Designing a minibinder against a DUF4166 domain-containing protein

A lone tryptophan, set in a helix beside an arginine, stands out in a leucine-rich site on the target, a DUF4166 domain-containing protein. The binder is a 91-residue miniprotein. All structures and binding outcomes here are computed predictions, and none has been measured experimentally.

Target sequence: MRGMTRDESLFPALLGPAWAGLAAPVRRAHGGRGSIALRGQADVVGTDSRAARLLRQLLGVPAPGPAQPLTVEIERDGDGERWTRRFAHGRMRSRLSAGPDRRLHERLGPVLLRFRLEADGGAIHWHLLGARLLGLPLPRRWLGHVLACSGAEGDRYAFTVEASLPGIGRWIGYRGTLEVDDGA

Starting binder: MSAGFAPFDNFEDFLEAVKKRDKKLYEEIDKKRGGKDVSLIIVSEKEGAIFGFDKNGKEIFEIKAKSEEDLEKKAEVLKEAWKEVVEAANQ

A model of the two together, with the target as the first chain:
């Protein structure tokens, strides 16, 4: 009776035995089959310079503001996932897959990000290992810093994402909680 | 079309790569930057313009394109110049 096995989807496969230690909302969000939706709100922050605004526009993230609606739709397709993050006035679409070294690859338009996933404290921590832009690997000194965490607050999926670049600072951050819609 | 290029360890090397491909674009950038170092260039389809910023995120220049086609041509030159710099930095 293995109707829905986490071993066959992206995140359980990448996390292996550590998968079982994740909080229930995290496992519900990342462990199912087929499509799932997460709904709630995000507080969007970031520096207000023109450079930061333009970078946010490139990714489809709205201007900073509290309590903005956020929907995350996850479509599972074989051993990969397509994510659509919908904000009030923008969206980020990406494709997630396993890389050859058991890393998480996320493609956001012309950008390919490589992450190591770590399960700790019931949450998934995403550690940026590298990036490619237009097919070219970026030197490590140009990667900046990315903080990404997928955890839980009570029965809700809780997330934090922050990205900073040298000279610009934190050009984007968003955090919030989402209700996991795992019904039919 | 929209793109970001950053950071530049040596902006002069990037400018030389631009000059080899499009002397007019090189002259526009070099004139408008006024001797200041540029750490980030953003090509924005929405704004129809190319922006340069210093290492602190302060805007140094804005070059408005004459048309969407003009912006695409400039963006391609900047992309190829940036690839040359990235390839050199990775060697």
């Amino acid at each position: 009776m293995r109707g829905m096995t986490r071993d066959e989807s992206l995140f359980p496969a990448l996390l292996g035995p550590a998968w079982a230690g994740l909080a229930a909302p995290v496992r519900r969000a990342h462990g199912g089959r087929g499509s799932i939706a997460l709904r709630g709100q995000a507080d969007v922050v970031g520096t207000d310079s023109r450079a930061a605004r333009l970078l946010r526009q490139l990714l489809g993230v709205p201007a900073p503001g509290p309590a903005q609606p956020l929907t995350v739709e996850i479509e599972r397709d074989g051993d990969g996932e397509r994510w659509t993050r919908r904000f009030a006035h923008g969206r980020m679409r990406s494709r997630l897959s396993a890389g050859p070294d058991r890393r998480l690859h996320e493609r956001l338009g012309p950008v390919l990000l490589r992450f190591r996933l770590e399960a700790d404290g019931g949450a998934i921590h995403w550690h940026l290992l590298g990036a490619r832009l237009l097919g070219l690997p970026l030197p490590r000194r140009w990667l900046g810093h990315v903080l990404a965490c997928s955890g839980a607050e009570g029965d809700r999926y809780a997330f934090t994402v922050e990205a900073s670049l040298p000279g610009i600072g934190r050009w984007i951050g968003y955090r919030g909680t989402l209700e996991v819609d795992d019904g039919a | 079309m929209s793109a970001g290029f950053a950071p530049f360890d040596n902006f002069e090397d990037f400018l030389e790569a631009v000059k080899k491909r499009d002397k007019k674009l090189y002259e526009e950038i070099d004139k408008k930057r006024g001797g200041k170092d540029v750490s980030l260039i953003i090509v924005s389809e929405k704004e129809g313009a190319i922006f340069g910023f210093d290492k602190n995120g302060k805007e140094i220049f804005e070059i408005k394109a004459k048309s969407e086609e003009d912006l695409e041509k400039k963006a391609e030159v900047l992309k190829e110049a940036w690839k040359e710099v990235v390839e050199a930095a990775n060697q």

Each candidate mutates the reference, meaning the best binder so far, and is compared with it.

F53E, in the binder's third strand, is predicted to be severely damaging and is dropped. The phenylalanine lies against target R50, A51 and L54, whereas the mutant cannot be placed reliably. A charge probably suits this largely nonpolar helix face poorly, despite the nearby arginine.

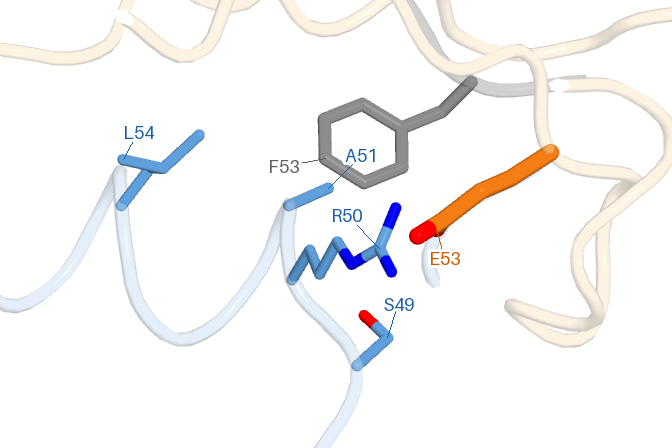
F53E beside target S49, R50, A51 and L54, with the old side chain gray, the new one orange and target residues blue. Each close-up shows one of several predicted models, with close polar atoms joined by dashes; the text follows the consensus of the predictions, so the two can differ.

N56D/K83G is strongly favored by the calculation and becomes the reference. Binder loop position 56 grazes target G167 before and after, while glycine in the third helix gives up most of the lysine's contact with target L136. Elsewhere, binder F5 gains target L55, L58 and V111, and binder G57 loses a backbone hydrogen bond to target G167. The new hydrophobic packing may explain the gain, but neither mutation can be credited alone.

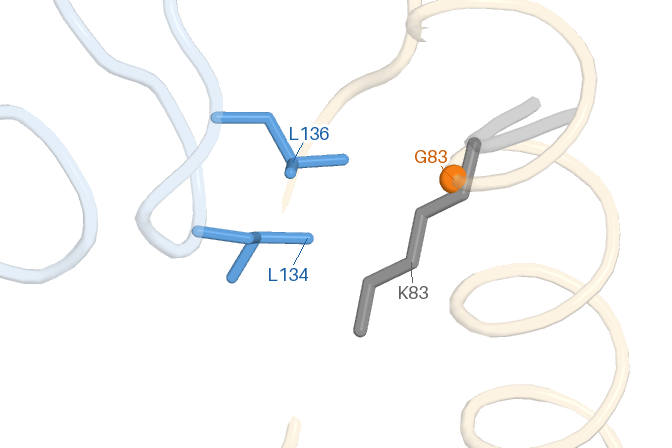
K83G with target L134 and L136.

With F5I/L40E/F51H/E87D, predicted affinity falls steeply, and the reference stands. No dependable complex emerges. In the reference, binder F5 meets target L55, L58, V111 and L133, binder F51 meets target R50 and L54, and binder L40 skims target I168; binder E87 has no steady partner. Shrinking or polarizing three hydrophobic strand residues is a plausible cause.

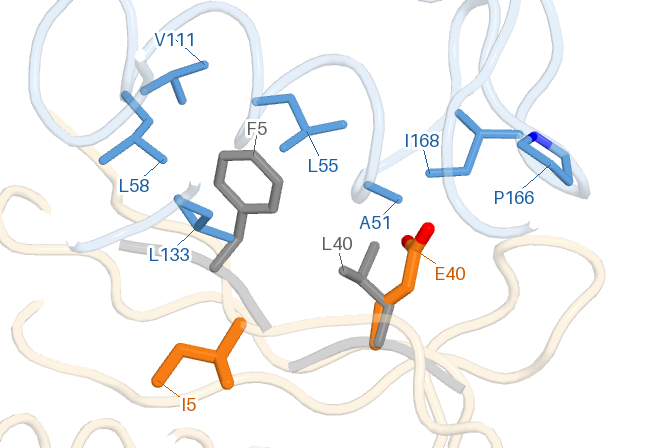
F5I and L40E, overlaid on the earlier design's pose, near target L55, L58, V111, L133 and I168.

P7L is predicted to boost binding and is carried forward. Both residues rest on target W142, and binder L40 now settles against target I168. Leucine may suit this first-strand position because it keeps a nonpolar contact without proline's backbone constraint.

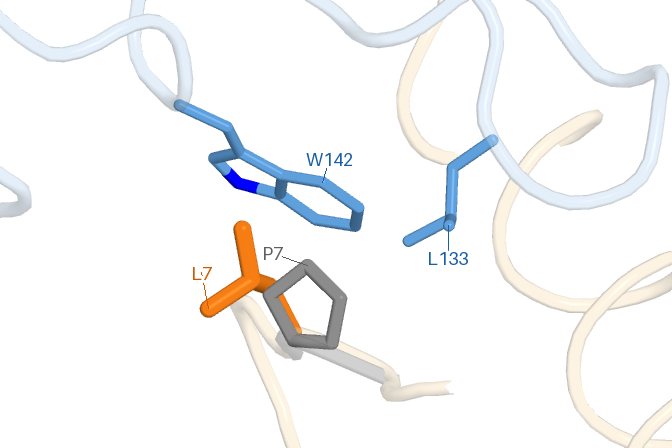
P7L with target L133 and W142.

E47L/A89I is inferior by the score and is set aside. Binder loop position 47 stays at the fringe of target R50 and L54 and loses a faint contact with target Q57. In the third helix, isoleucine covers target P139 as well as W142, but alanine's backbone hydrogen bond to target R141 disappears. Binder N90 leaves target P139, while binder M1 picks up target L134. These exchanges do not single out a cause.

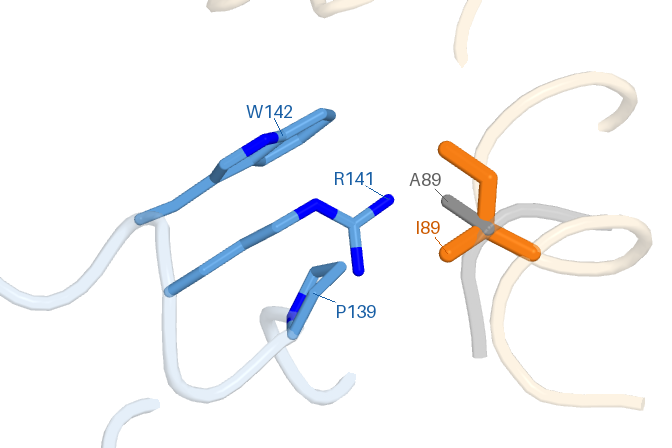
A89I with target P139, R141 and W142.

G4F is predicted to be advantageous and joins the reference. Glycine in the first strand only brushes target L58, whereas phenylalanine reaches target L134. The ring probably helps by burying more of that loop leucine.

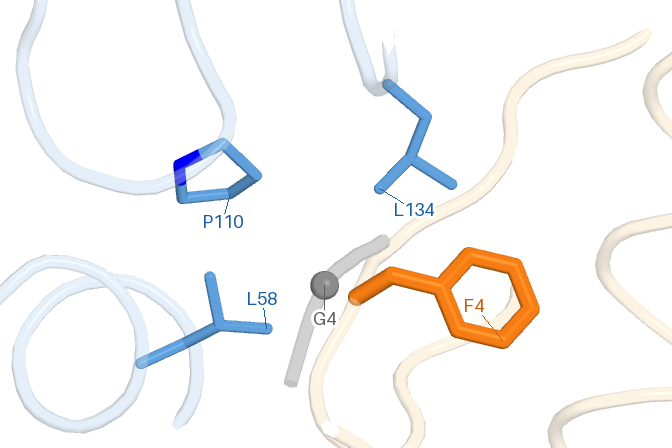
G4F with target L58, P110 and L134.

A89L is predicted to be tolerated, with no clear gain, and is not adopted. Leucine keeps contact with target W142, but the backbone hydrogen bond to target R141 goes, as does binder N90's packing against target P139. Those contacts seem either minor or offset by the larger side chain.

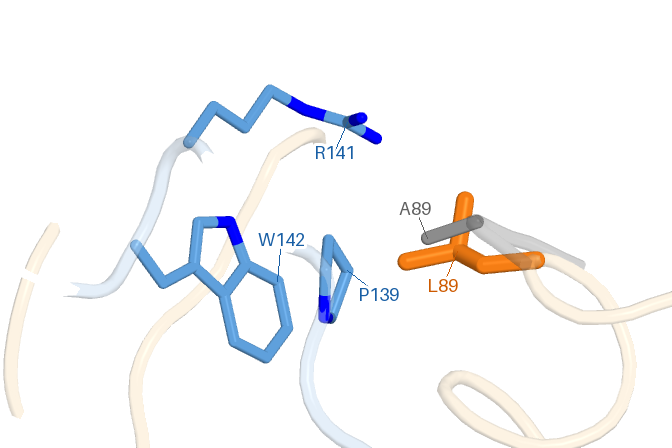
A89L with target P139, R141 and W142.

A3G leaves predicted affinity about level, so the reference is unchanged. Removing the methyl group from the first strand reduces packing against target L58 to glancing contacts with target L58 and P110, suggesting that it contributes little.

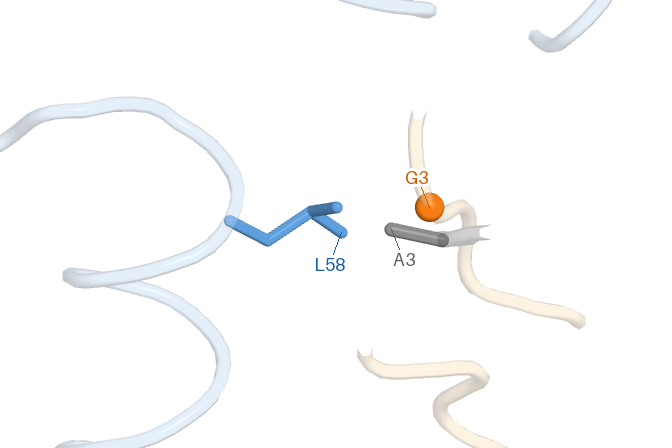
A3G beside target L58.

D9G is predicted to diminish binding greatly and is discarded. The loop aspartate forms a salt bridge with target R141 and both hydrogen-bonds to and lies against target W142; glycine holds neither. The first strand also rearranges: binder F4 moves from target L134 to L55 and L58, which binder F5 releases, and binder S2 meets target L58. Lost contacts and a looser loop could both contribute.

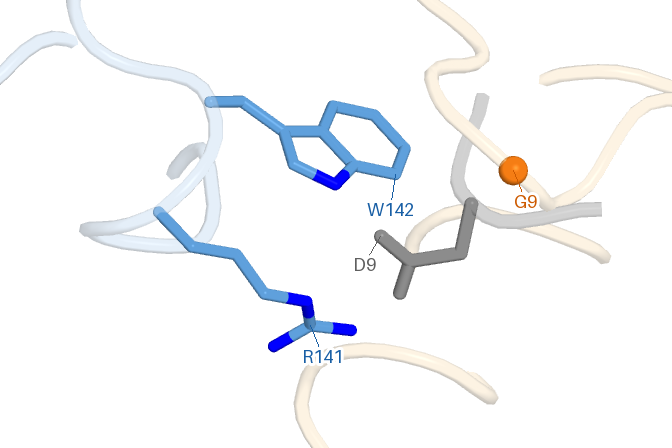
D9G with target R141 and W142.

F8I/V43M/F51M/K55V is heavily disfavored by the calculation and goes no further. Binder strand positions 8 and 43 lose faint contacts with target W142 and L58, respectively. Binder M51 still covers target R50 and L54, binder V55 skims target G167 and I168, and binder E47 gains target L54. Such modest changes do not explain so large a fall.

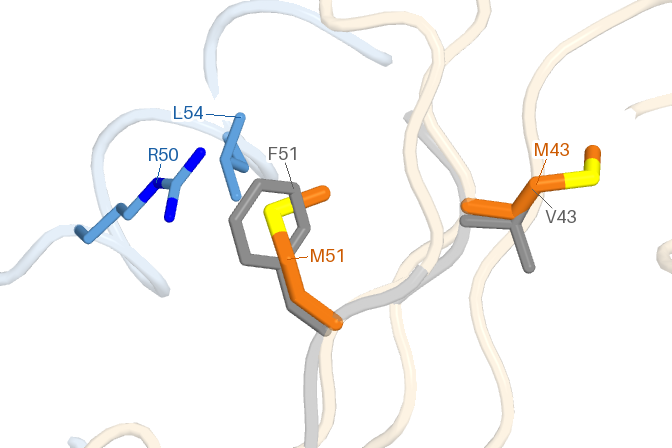
F51M and V43M with target R50 and L54.

A3G/A6L/G57S/A89L is superior by the score, and all four mutations are kept. Binder S57 hydrogen-bonds to the backbone of target G167, which glycine only grazed, and binder L6 newly brushes target L133 and L134. Binder F4 gains target P110 and binder E87 gains target L136, while binder F5 loses target L58 and binder N90 loses target P139. A3G and A89L make the same contacts as when tried singly, where each is neutral, so the gain probably comes from A6L, G57S or the combination.

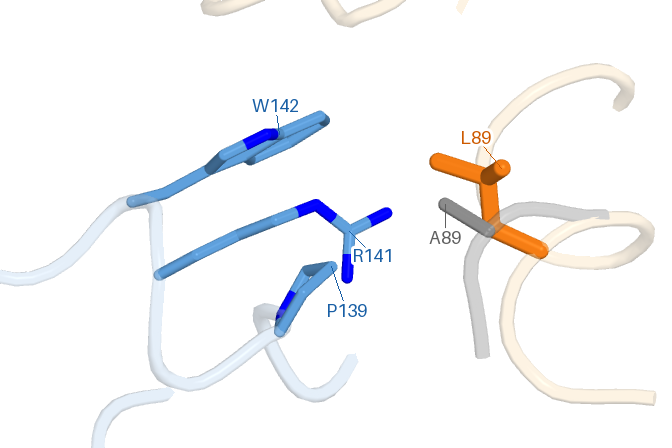
A89L, one of this candidate's mutations, with target P139, R141 and W142.

E59A is about equal by the score and is not retained. It removes a salt bridge from a binder loop to target R50. That pairing appears dispensable, perhaps because binder E62 also pairs with the arginine.

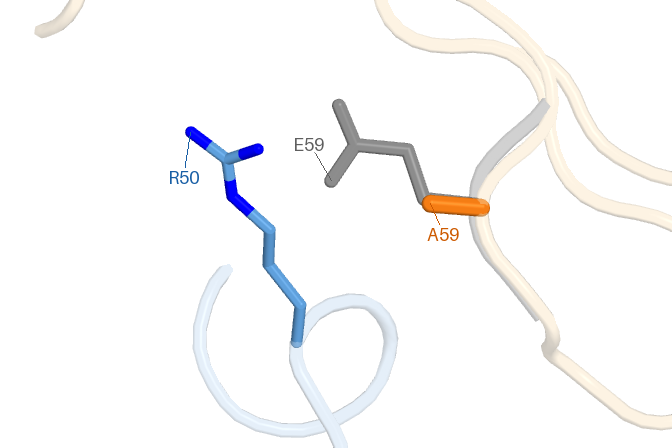
E59A beside target R50.

The calculation is indifferent to S2Y, and the reference keeps serine. Near the binder's N-terminus, serine hydrogen-bonds to the backbone of target L58, whereas tyrosine finds no lasting partner. New packing between binder I42 and target L58 may compensate.

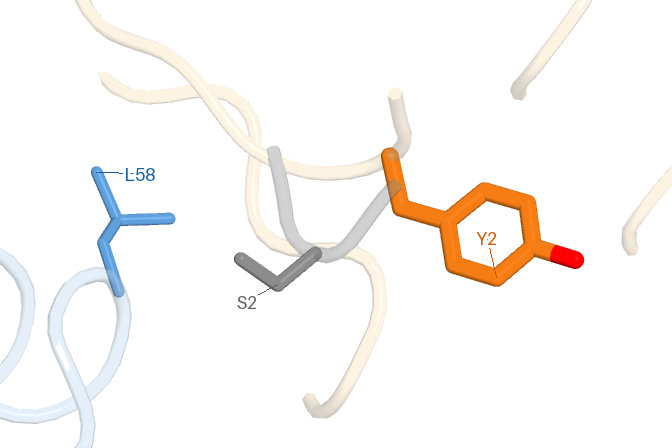
S2Y beside target L58.

Predicted affinity falls with S57N/W82Y, which is dropped. Asparagine trades the bond to target G167 for a hydrogen bond to target S49 and contact with I168. In the third helix, binder W82 spans target L133, L134, L136, L138 and W142, but tyrosine retains only L133 and L136. Binder V86 and E87 also lose target W142 and L136, respectively. The smaller ring is a likely cause, though it is not tested alone.

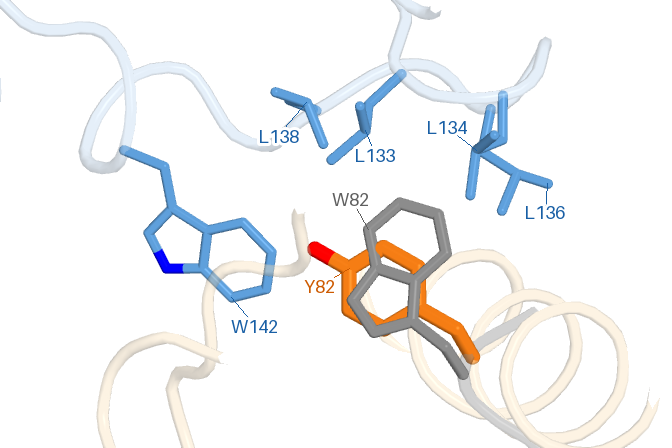
W82Y with target L133, L134, L136, L138 and W142.

L7I/E47Y/F51I/S57Y is predicted to be damaging, so the reference stays. Binder I7 keeps target W142, and binder Y47 keeps a hydrogen bond to target Q57 while adding L54. Binder I51, however, scarcely reaches target R50 and L54, and binder Y57 exchanges serine's hydrogen bond for packing against target A51, G167 and I168. Binder W82 also loses target W142. The added tyrosine contacts apparently fail to offset these losses.

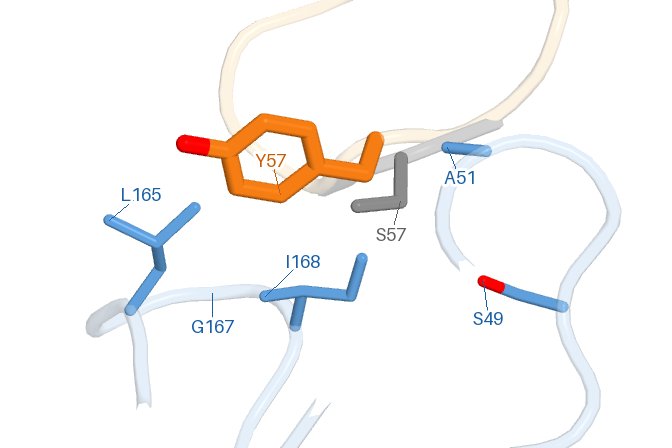
S57Y with target S49, A51, L165, G167 and I168.

D9S is predicted to be tolerated but no better, and aspartate remains. Serine still rests on target W142, without the hydrogen bond to it or the salt bridge to target R141. Although the reference has changed since D9G, this suggests that glycine's penalty reflects lost packing or added flexibility more than lost charge.

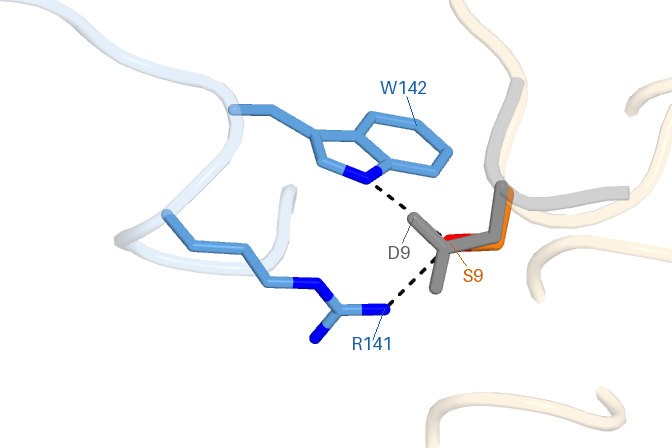
D9S with target R141 and W142.

The best design overall carries A3G/G4F/A6L/P7L/N56D/G57S/K83G/A89L. It is far superior to the start by the score, and its interface is predicted with confidence.

Final binder: MSGFFLLFDNFEDFLEAVKKRDKKLYEEIDKKRGGKDVSLIIVSEKEGAIFGFDKDSKEIFEIKAKSEEDLEKKAEVLKEAWGEVVEALNQ

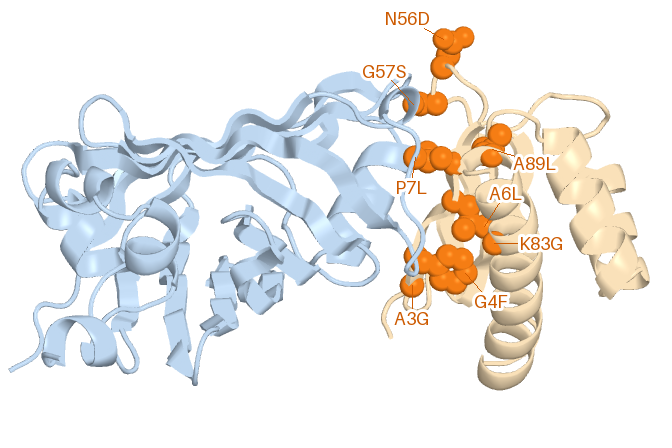
The whole final complex, with the target pale blue, the binder pale orange and side chains that differ from the start as orange spheres.

For this target, the predictions favor broad hydrophobic coverage. Aromatic binder F51 and F53, with aliphatic I42, cover the target helix from R50 to L55. Binder F4 and F5 supply rings for target L55, P110, V111, L133 and L134. A large ring at binder position 82 spans the target's leucines from L133 to L138 and joins nonpolar binder L7, V86 and L89 around target W142.

At the polar edges, the predictions accept aspartate or serine at binder position 9, and the favored design has binder S57 bonded to the backbone of target G167. The salt bridges from binder positions 9 and 59 each appear optional. The predictions disfavor glutamate at binder position 53 and glycine at 9 and, less certainly because those mutations come in combinations, replacing the rings of binder F5, F51 or W82.